The target is a DUF3143 domain-containing protein from Synechococcales.

Target sequence: MTELPDPATPLYAHPLPTLECWLKEIGAVQQRGNICRWDLHLSDWSAELELETEELTVRWHQDGSRTVRQFPYGLSRADVEAAIMLGP

Starting minibinder: SQAAIDHRVEVVVEIEAKKLGLSPEQIEEAKDFLVDLLNGENGPEGVPFGEMLKALKEWLDAQ

Predicted starting complex, target first:
């Protein structure tokens, strides 16, 4: 059982299982072929979330367009979640 | 559990190995380092993600 830290907690301060729990809670599914990549599918857009060296990289896809943002791990979980869920 | 430790190690190594082009031997050594780190001081909650990344980066720089 994993309880999430306070939403103001920066991403780097989460243990990995806690980050993965958070990704699952927002609706992302871990890719089979790459354990660092997660797929998020909503009605209006989809996104690939990737855990990288210094940041969480989010690649949105909507109507043939692609948008990429990088979220340094020093950002709060709440801010990153809000930015992800806003969409492209 | 050991499976949970192995998963965390594999994620962290995958992050760094992609960037640095590590050989299979280096990958196994890095995994061994991180397994030892997690077994030594941590329970099921584990080390914060940023600390694992930092520890691996520092270990790689020392090689």
């Amino acid at each position: 059982m994993t309880e999430l830290p306070d939403p103001a907690t920066p991403l780097y301060a989460h243990p990995l299982p806690t980050l993965e729990c958070w990704l699952k809670e927002i609706g992302a599914v871990q890719q089979r072929g790459n354990i660092c990549r997660w797929d998020l599918h909503l009605s209006d857009w989809s996104a690939e979330l990737e855990l990288e060296t210094e940041e969480l990289t989010v690649r949105w896809h909507q109507d043939g367009s692609r948008t990429v943002r990088q979220f340094p791990y020093g950002l709060s979980r709440a801010d990153v979640e809000a930015a992800i869920m806003l969409g492209p | 559990s050991q499976a949970a430790i192995d998963h965390r190690v594999e994620v962290v190594v995958e992050i760094e190995a992609k960037k640095l082009g590590l050989s299979p031997e280096q990958i196994e050594e890095a995994k061994d380092f991180l397994v030892d780190l997690l077994n030594g001081e941590n329970g099921p909650e584990g080390v914060p993600f940023g600390e694992m990344l930092k520890a691996l980066k520092e270990w790689l720089d020392a090689q």

Every structure and binding outcome described here is computed rather than measured.

Problem 1. The starting design is the current lead. What does V11K, in the binder's first helix, do?

Solution. V11K brings a large predicted loss and is dropped. Binder Val11 rests against target Leu16 and Ile35, whereas the lysine variant cannot be placed reliably. This greasy patch probably resists burying a charge.

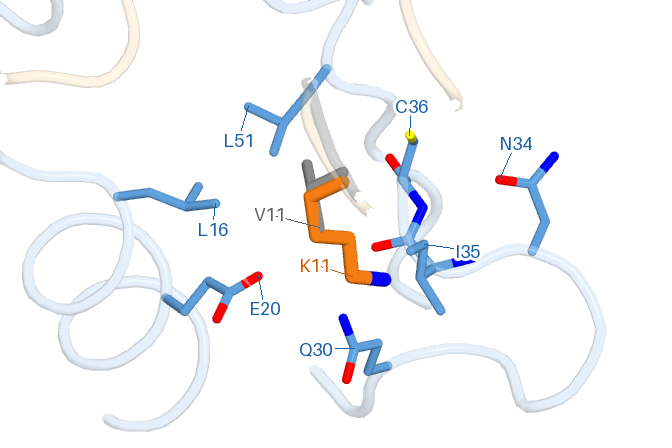
V11K overlaid on the earlier pose near target Leu16 and Ile35, with the old side chain gray, the new one orange and target residues blue. The close-ups each come from a single predicted structure, whose polar contacts are dashed; only those that persist from model to model count as bonds in the text.

Problem 2. How does F49L, in the third helix, fare?

Solution. The variant is a poorer predicted binder, so binder Phe49 stays. Leucine keeps the backbone hydrogen bond to target His14 and the packing with target Leu19 and Tyr73, but misses target Leu16, perhaps because it is smaller. Binder Lys57 also loses its hydrogen bond to target Thr53's backbone.

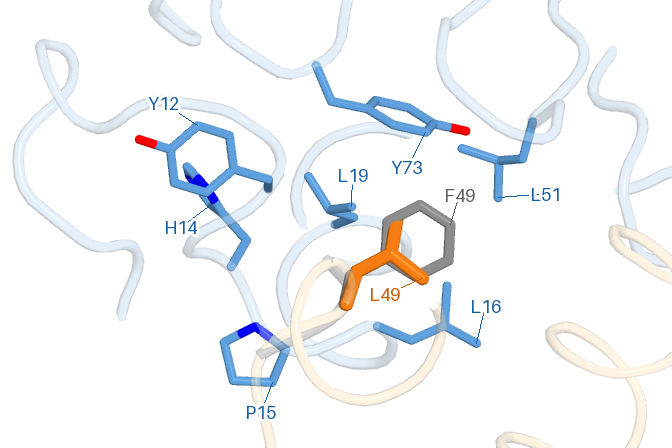
F49L with target His14, Leu16, Leu19 and Tyr73.

Problem 3. What follows from E14F in the first helix?

Solution. Predicted binding is about the same, and the current lead stands. Binder Glu14 touches target Cys36; phenylalanine also reaches target Asn34 and Ile35, and binder Ile15 picks up Cys36. More contact need not make a better design.

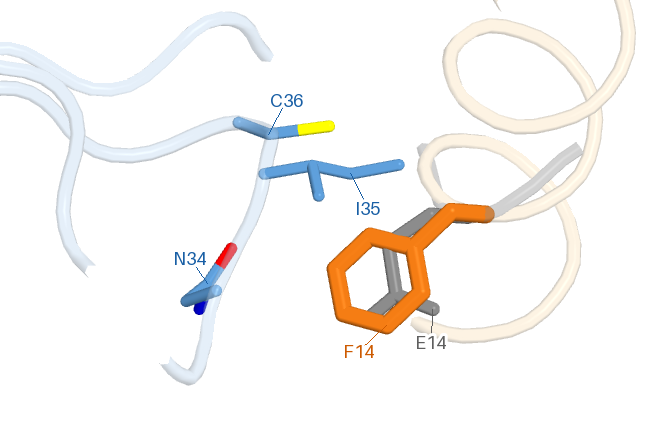
E14F beside target Asn34, Ile35 and Cys36.

Problem 4. G50M adds a side chain in the third helix. What happens?

Solution. The variant is far less likely to bind, by the model, and is discarded. Binder Gly50 makes a backbone-to-backbone hydrogen bond with target Tyr12, but methionine yields no trustworthy complex. So close an approach probably leaves little room for a side chain.

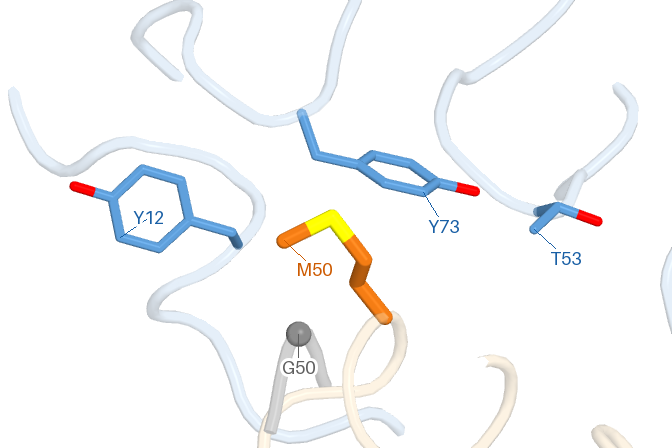
G50M near target Tyr12, Thr53 and Tyr73.

Problem 5. What is the effect of F49M?

Solution. The predicted loss is large, and the edit is rejected. Binder Phe49 sits among target Leu16, Leu19 and Tyr73; with methionine, the binder's placement becomes uncertain. Since leucine also falls short, the site seems to need a broad, rigid ring beyond mere hydrophobicity.

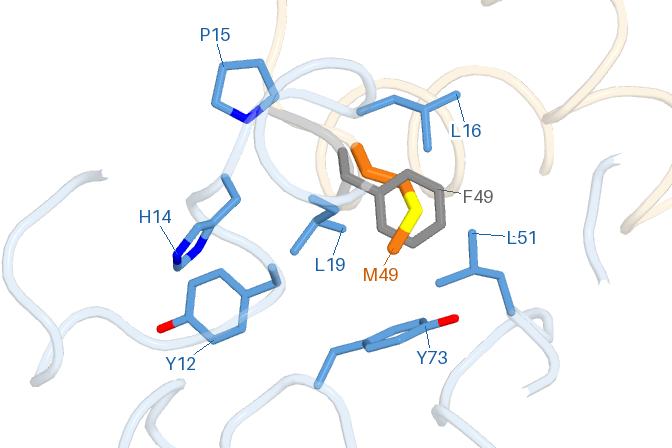
F49M among target Leu16, Leu19 and Tyr73.

Problem 6. How does I15L, in the first helix, compare?

Solution. I15L makes a poorer predicted binder and is set aside. Binder Ile15 lies along target Leu51, Glu52 and Thr53, while leucine meets target Cys36 and Glu52. Binder Lys57's bond to the Thr53 backbone disappears too. These side chains are isomers, so where they branch appears to matter.

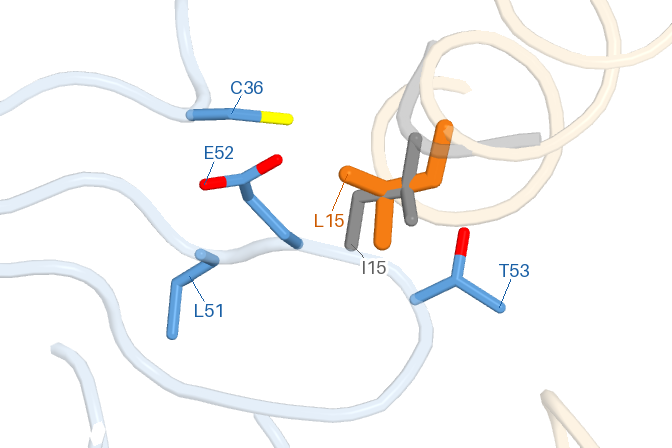
I15L with target Cys36, Leu51, Glu52 and Thr53.

Problem 7. What does L53A do in the third helix?

Solution. It causes a large predicted loss and is not kept. Binder Leu53 leans on target Tyr73, and the alanine variant finds no convincing fit. A methyl group is probably too short to cover that aromatic ring.

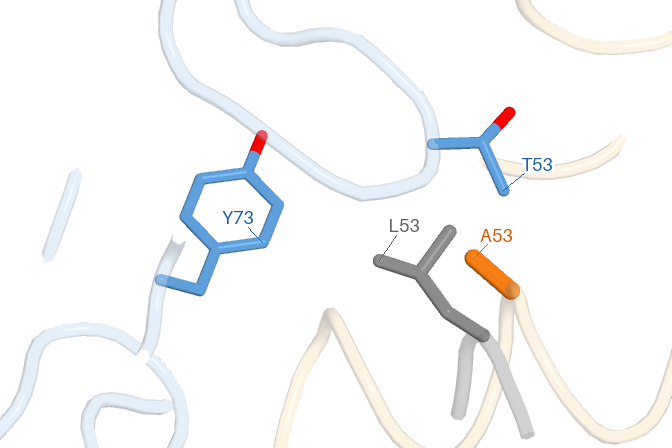
L53A near target Thr53 and Tyr73.

Problem 8. And the neighboring edit, M52V?

Solution. By the model, this variant is less likely to bind, so binder Met52 remains. Neither side chain consistently touches the target, leaving the result unexplained by contacts. Valine's weaker preference for helices might contribute.

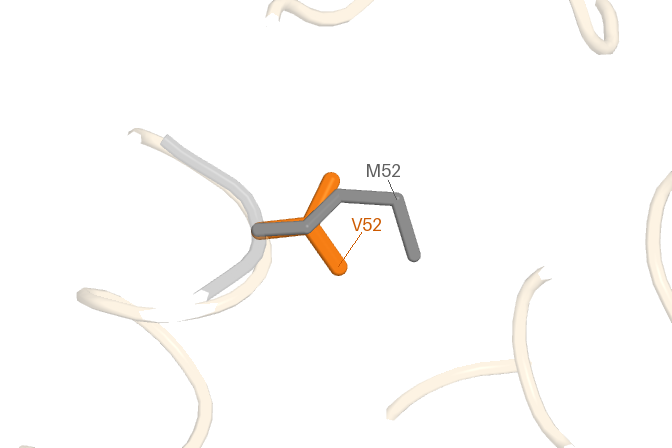
M52V, with no target residue close enough to draw.

Problem 9. What comes of E14Q?

Solution. E14Q gives a predicted gain and enters the current lead. Glutamine keeps glutamate's contact with target Cys36 and adds target Ile35, which binder Glu10 now touches as well. Phenylalanine also removes the charge and reaches Ile35, without benefit, so being both neutral and polar may be what helps.

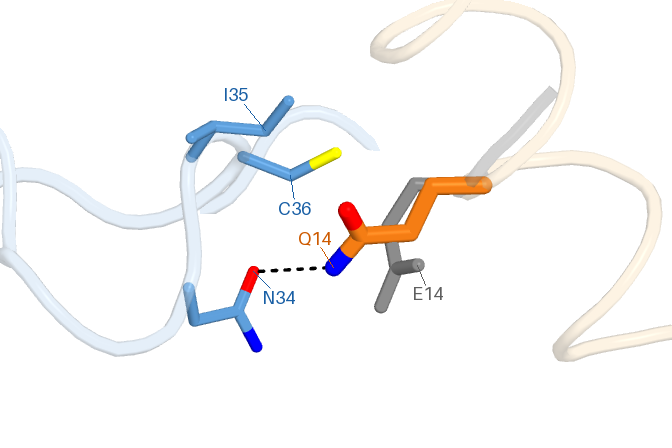
E14Q beside target Asn34, Ile35 and Cys36.

Problem 10. How does G43D, in a binder loop, fare?

Solution. The variant is a better predicted binder and becomes the current lead. Contacts offer no explanation, since neither residue steadily meets the target. Replacing glycine could make the loop less flexible.

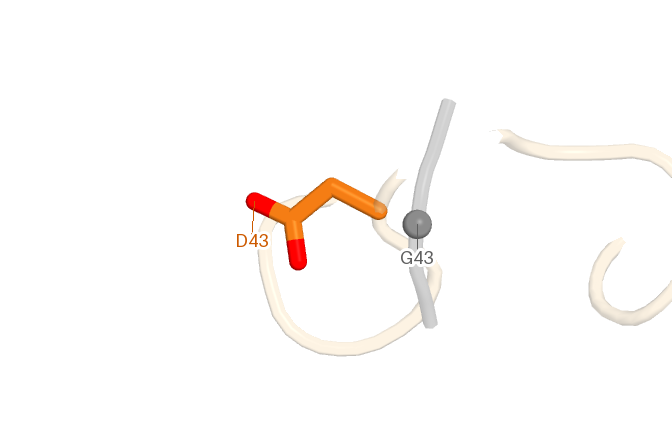
G43D, with no target residue within drawing range.

Problem 11. What follows from R8I in the first helix?

Solution. A large predicted gain follows, and R8I is carried forward. Both side chains lie against target Leu16 and Pro17, but isoleucine plausibly suits this nonpolar surface better than charged arginine. Elsewhere, binder His7 gains packing with target Glu20 and binder Phe49 adds a backbone hydrogen bond to target Tyr12, while binder Lys57 loses packing with target Thr53.

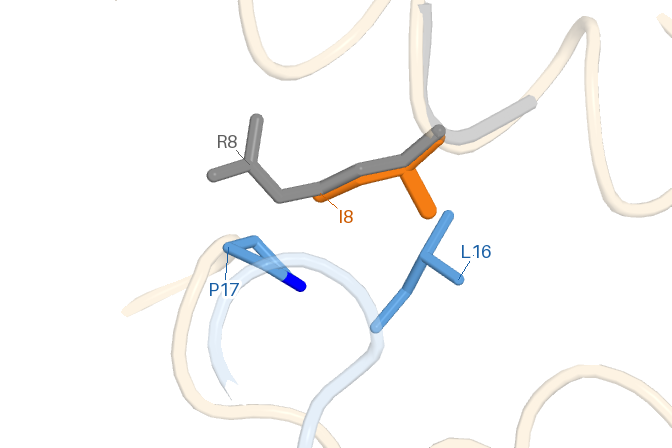
R8I against target Leu16 and Pro17.

Problem 12. This trial pairs L20R in the first helix with S23N in the following loop. What happens?

Solution. The variant is more likely to bind, by the model, and both edits are kept. Neither position holds a target contact before or after. However, binder Glu16 and Lys57 gain hydrogen bonds to target Thr53, and Lys57 regains its packing there. The effect looks indirect and cannot be assigned to either edit alone.

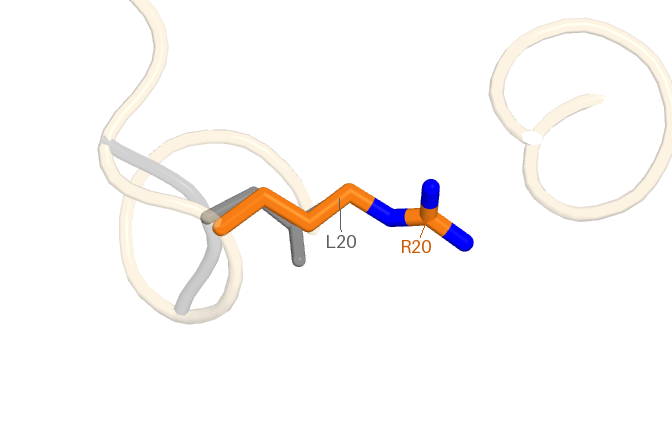
L20R, with no target residue near enough to show.

Problem 13. What does K19R do in the first helix?

Solution. Predicted binding is essentially unchanged, so binder Lys19 stays. Both long, positive side chains touch target Thr53. The salt bridge from binder Lys57 to target Glu54 is lost, with no evident net cost.

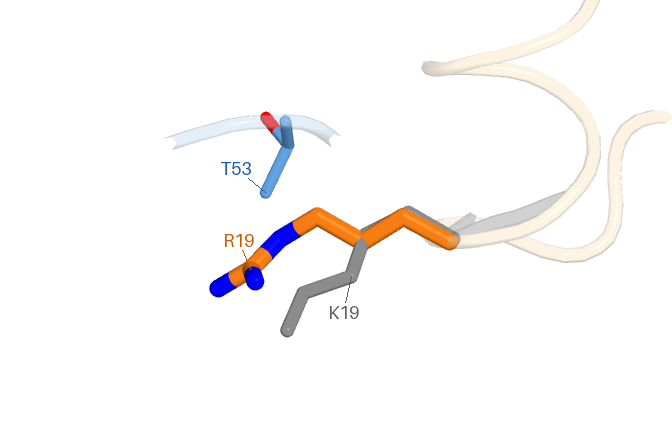
K19R beside target Thr53.

Problem 14. How does G50A compare?

Solution. G50A produces a predicted loss and is dropped. Alanine touches target Tyr12, but binder positions 49 and 50 both lose their backbone bonds to it. Binder Leu53 leaves target Tyr73, and binder Lys19 replaces binder Glu16 in hydrogen bonding to target Thr53. Even a methyl seems to wedge the backbones apart, consistent with methionine's larger penalty.

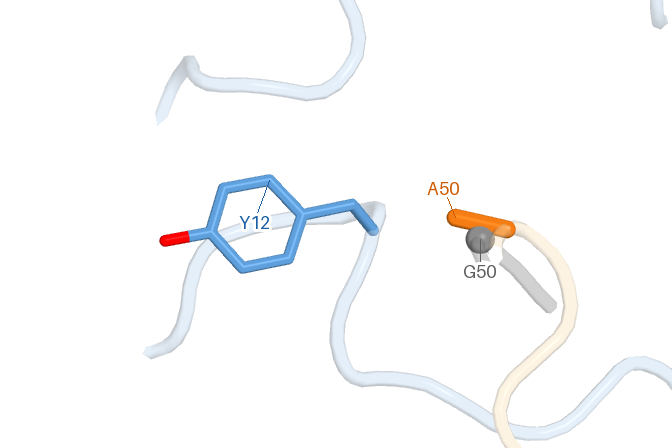
G50A next to target Tyr12.

Problem 15. What comes of H7Y in the first helix together with E45K in a loop?

Solution. The pair leaves predicted binding about level, and neither edit is adopted. Like binder His7, tyrosine touches and hydrogen bonds to target Glu20, and it adds a bond to target Gln30. Binder position 45 only grazes target Pro15 and Pro17 with either charge. The separate effects are unknown.

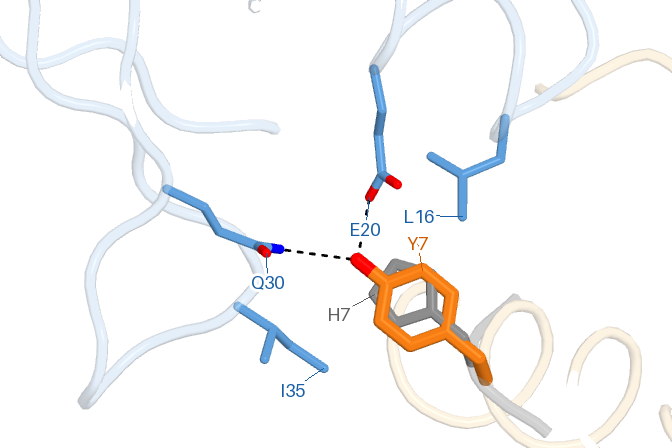
H7Y near target Leu16, Glu20, Gln30 and Ile35.

Problem 16. What about H7P together with the loop edit P48S?

Solution. This variant is a far poorer predicted binder, and the current lead stands. Proline gives up binder His7's hydrogen bond and packing with target Glu20. Serine loses binder Pro48's contact with target Ala13 and merely brushes target Pro15. Binder Phe49's bond to target Tyr12 and binder Lys57's packing with target Thr53 also vanish. Adding proline may distort the helix and removing it may loosen the loop, but the trial cannot separate these.

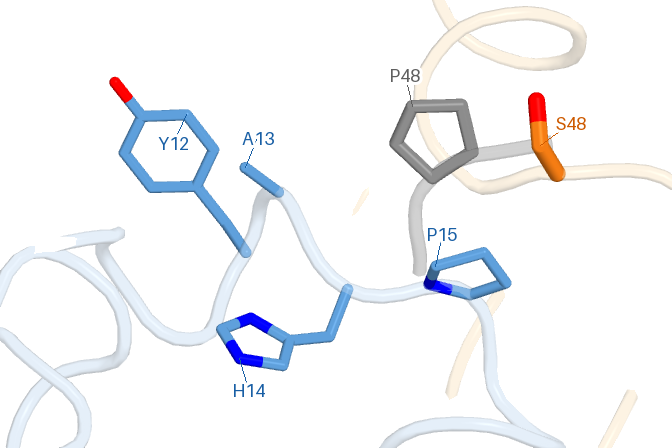
P48S with target Tyr12, Ala13, His14 and Pro15.

Problem 17. What is the effect of Q14S?

Solution. The variant is about as likely to bind, by the model, and binder Gln14 stays. In the current lead, glutamine hydrogen bonds to target Asn34 and touches target Cys36, whereas serine only skims target Ile35 and Cys36. Neutral polarity may therefore matter more here than any particular contact.

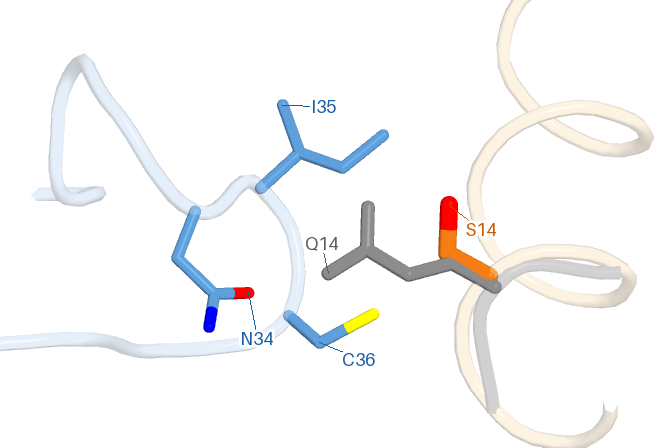
Q14S beside target Asn34, Ile35 and Cys36.

The best design overall carries R8I, E14Q, L20R, S23N and G43D. It is a far better predicted binder than the start, with a confidently modelled interface.

Final sequence: SQAAIDHIVEVVVQIEAKKRGLNPEQIEEAKDFLVDLLNGENDPEGVPFGEMLKALKEWLDAQ

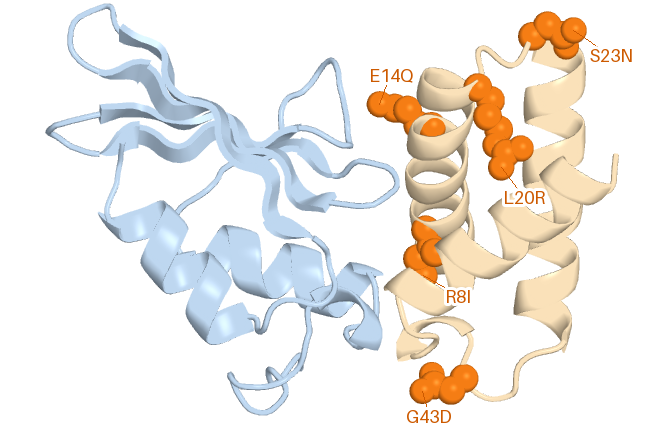
The final complex, with the target pale blue, the binder pale orange and side chains that differ from the start as orange spheres.

Along the binder's first helix, the predictions favor branched hydrophobic side chains: Ile8 on target Leu16 and Pro17, Val11 on target Leu16 and Ile35, and Ile15 along target Leu51 to Thr53. Beside them, they favor a neutral polar residue at binder position 14 and, less certainly, a hydrogen-bonding ring at position 7 facing target Glu20.

In the third helix, they favor aromatic Phe49, Leu53 to cover target Tyr73, and Gly50 to let the backbone reach target Tyr12. Away from the interface, they support keeping binder Asp43, Met52 and the Arg20 and Asn23 pair. They argue against lysine at binder position 11, leucine at 15, nonaromatic replacements at 49, a side chain at 50, shortening residue 53, and combining H7P with P48S.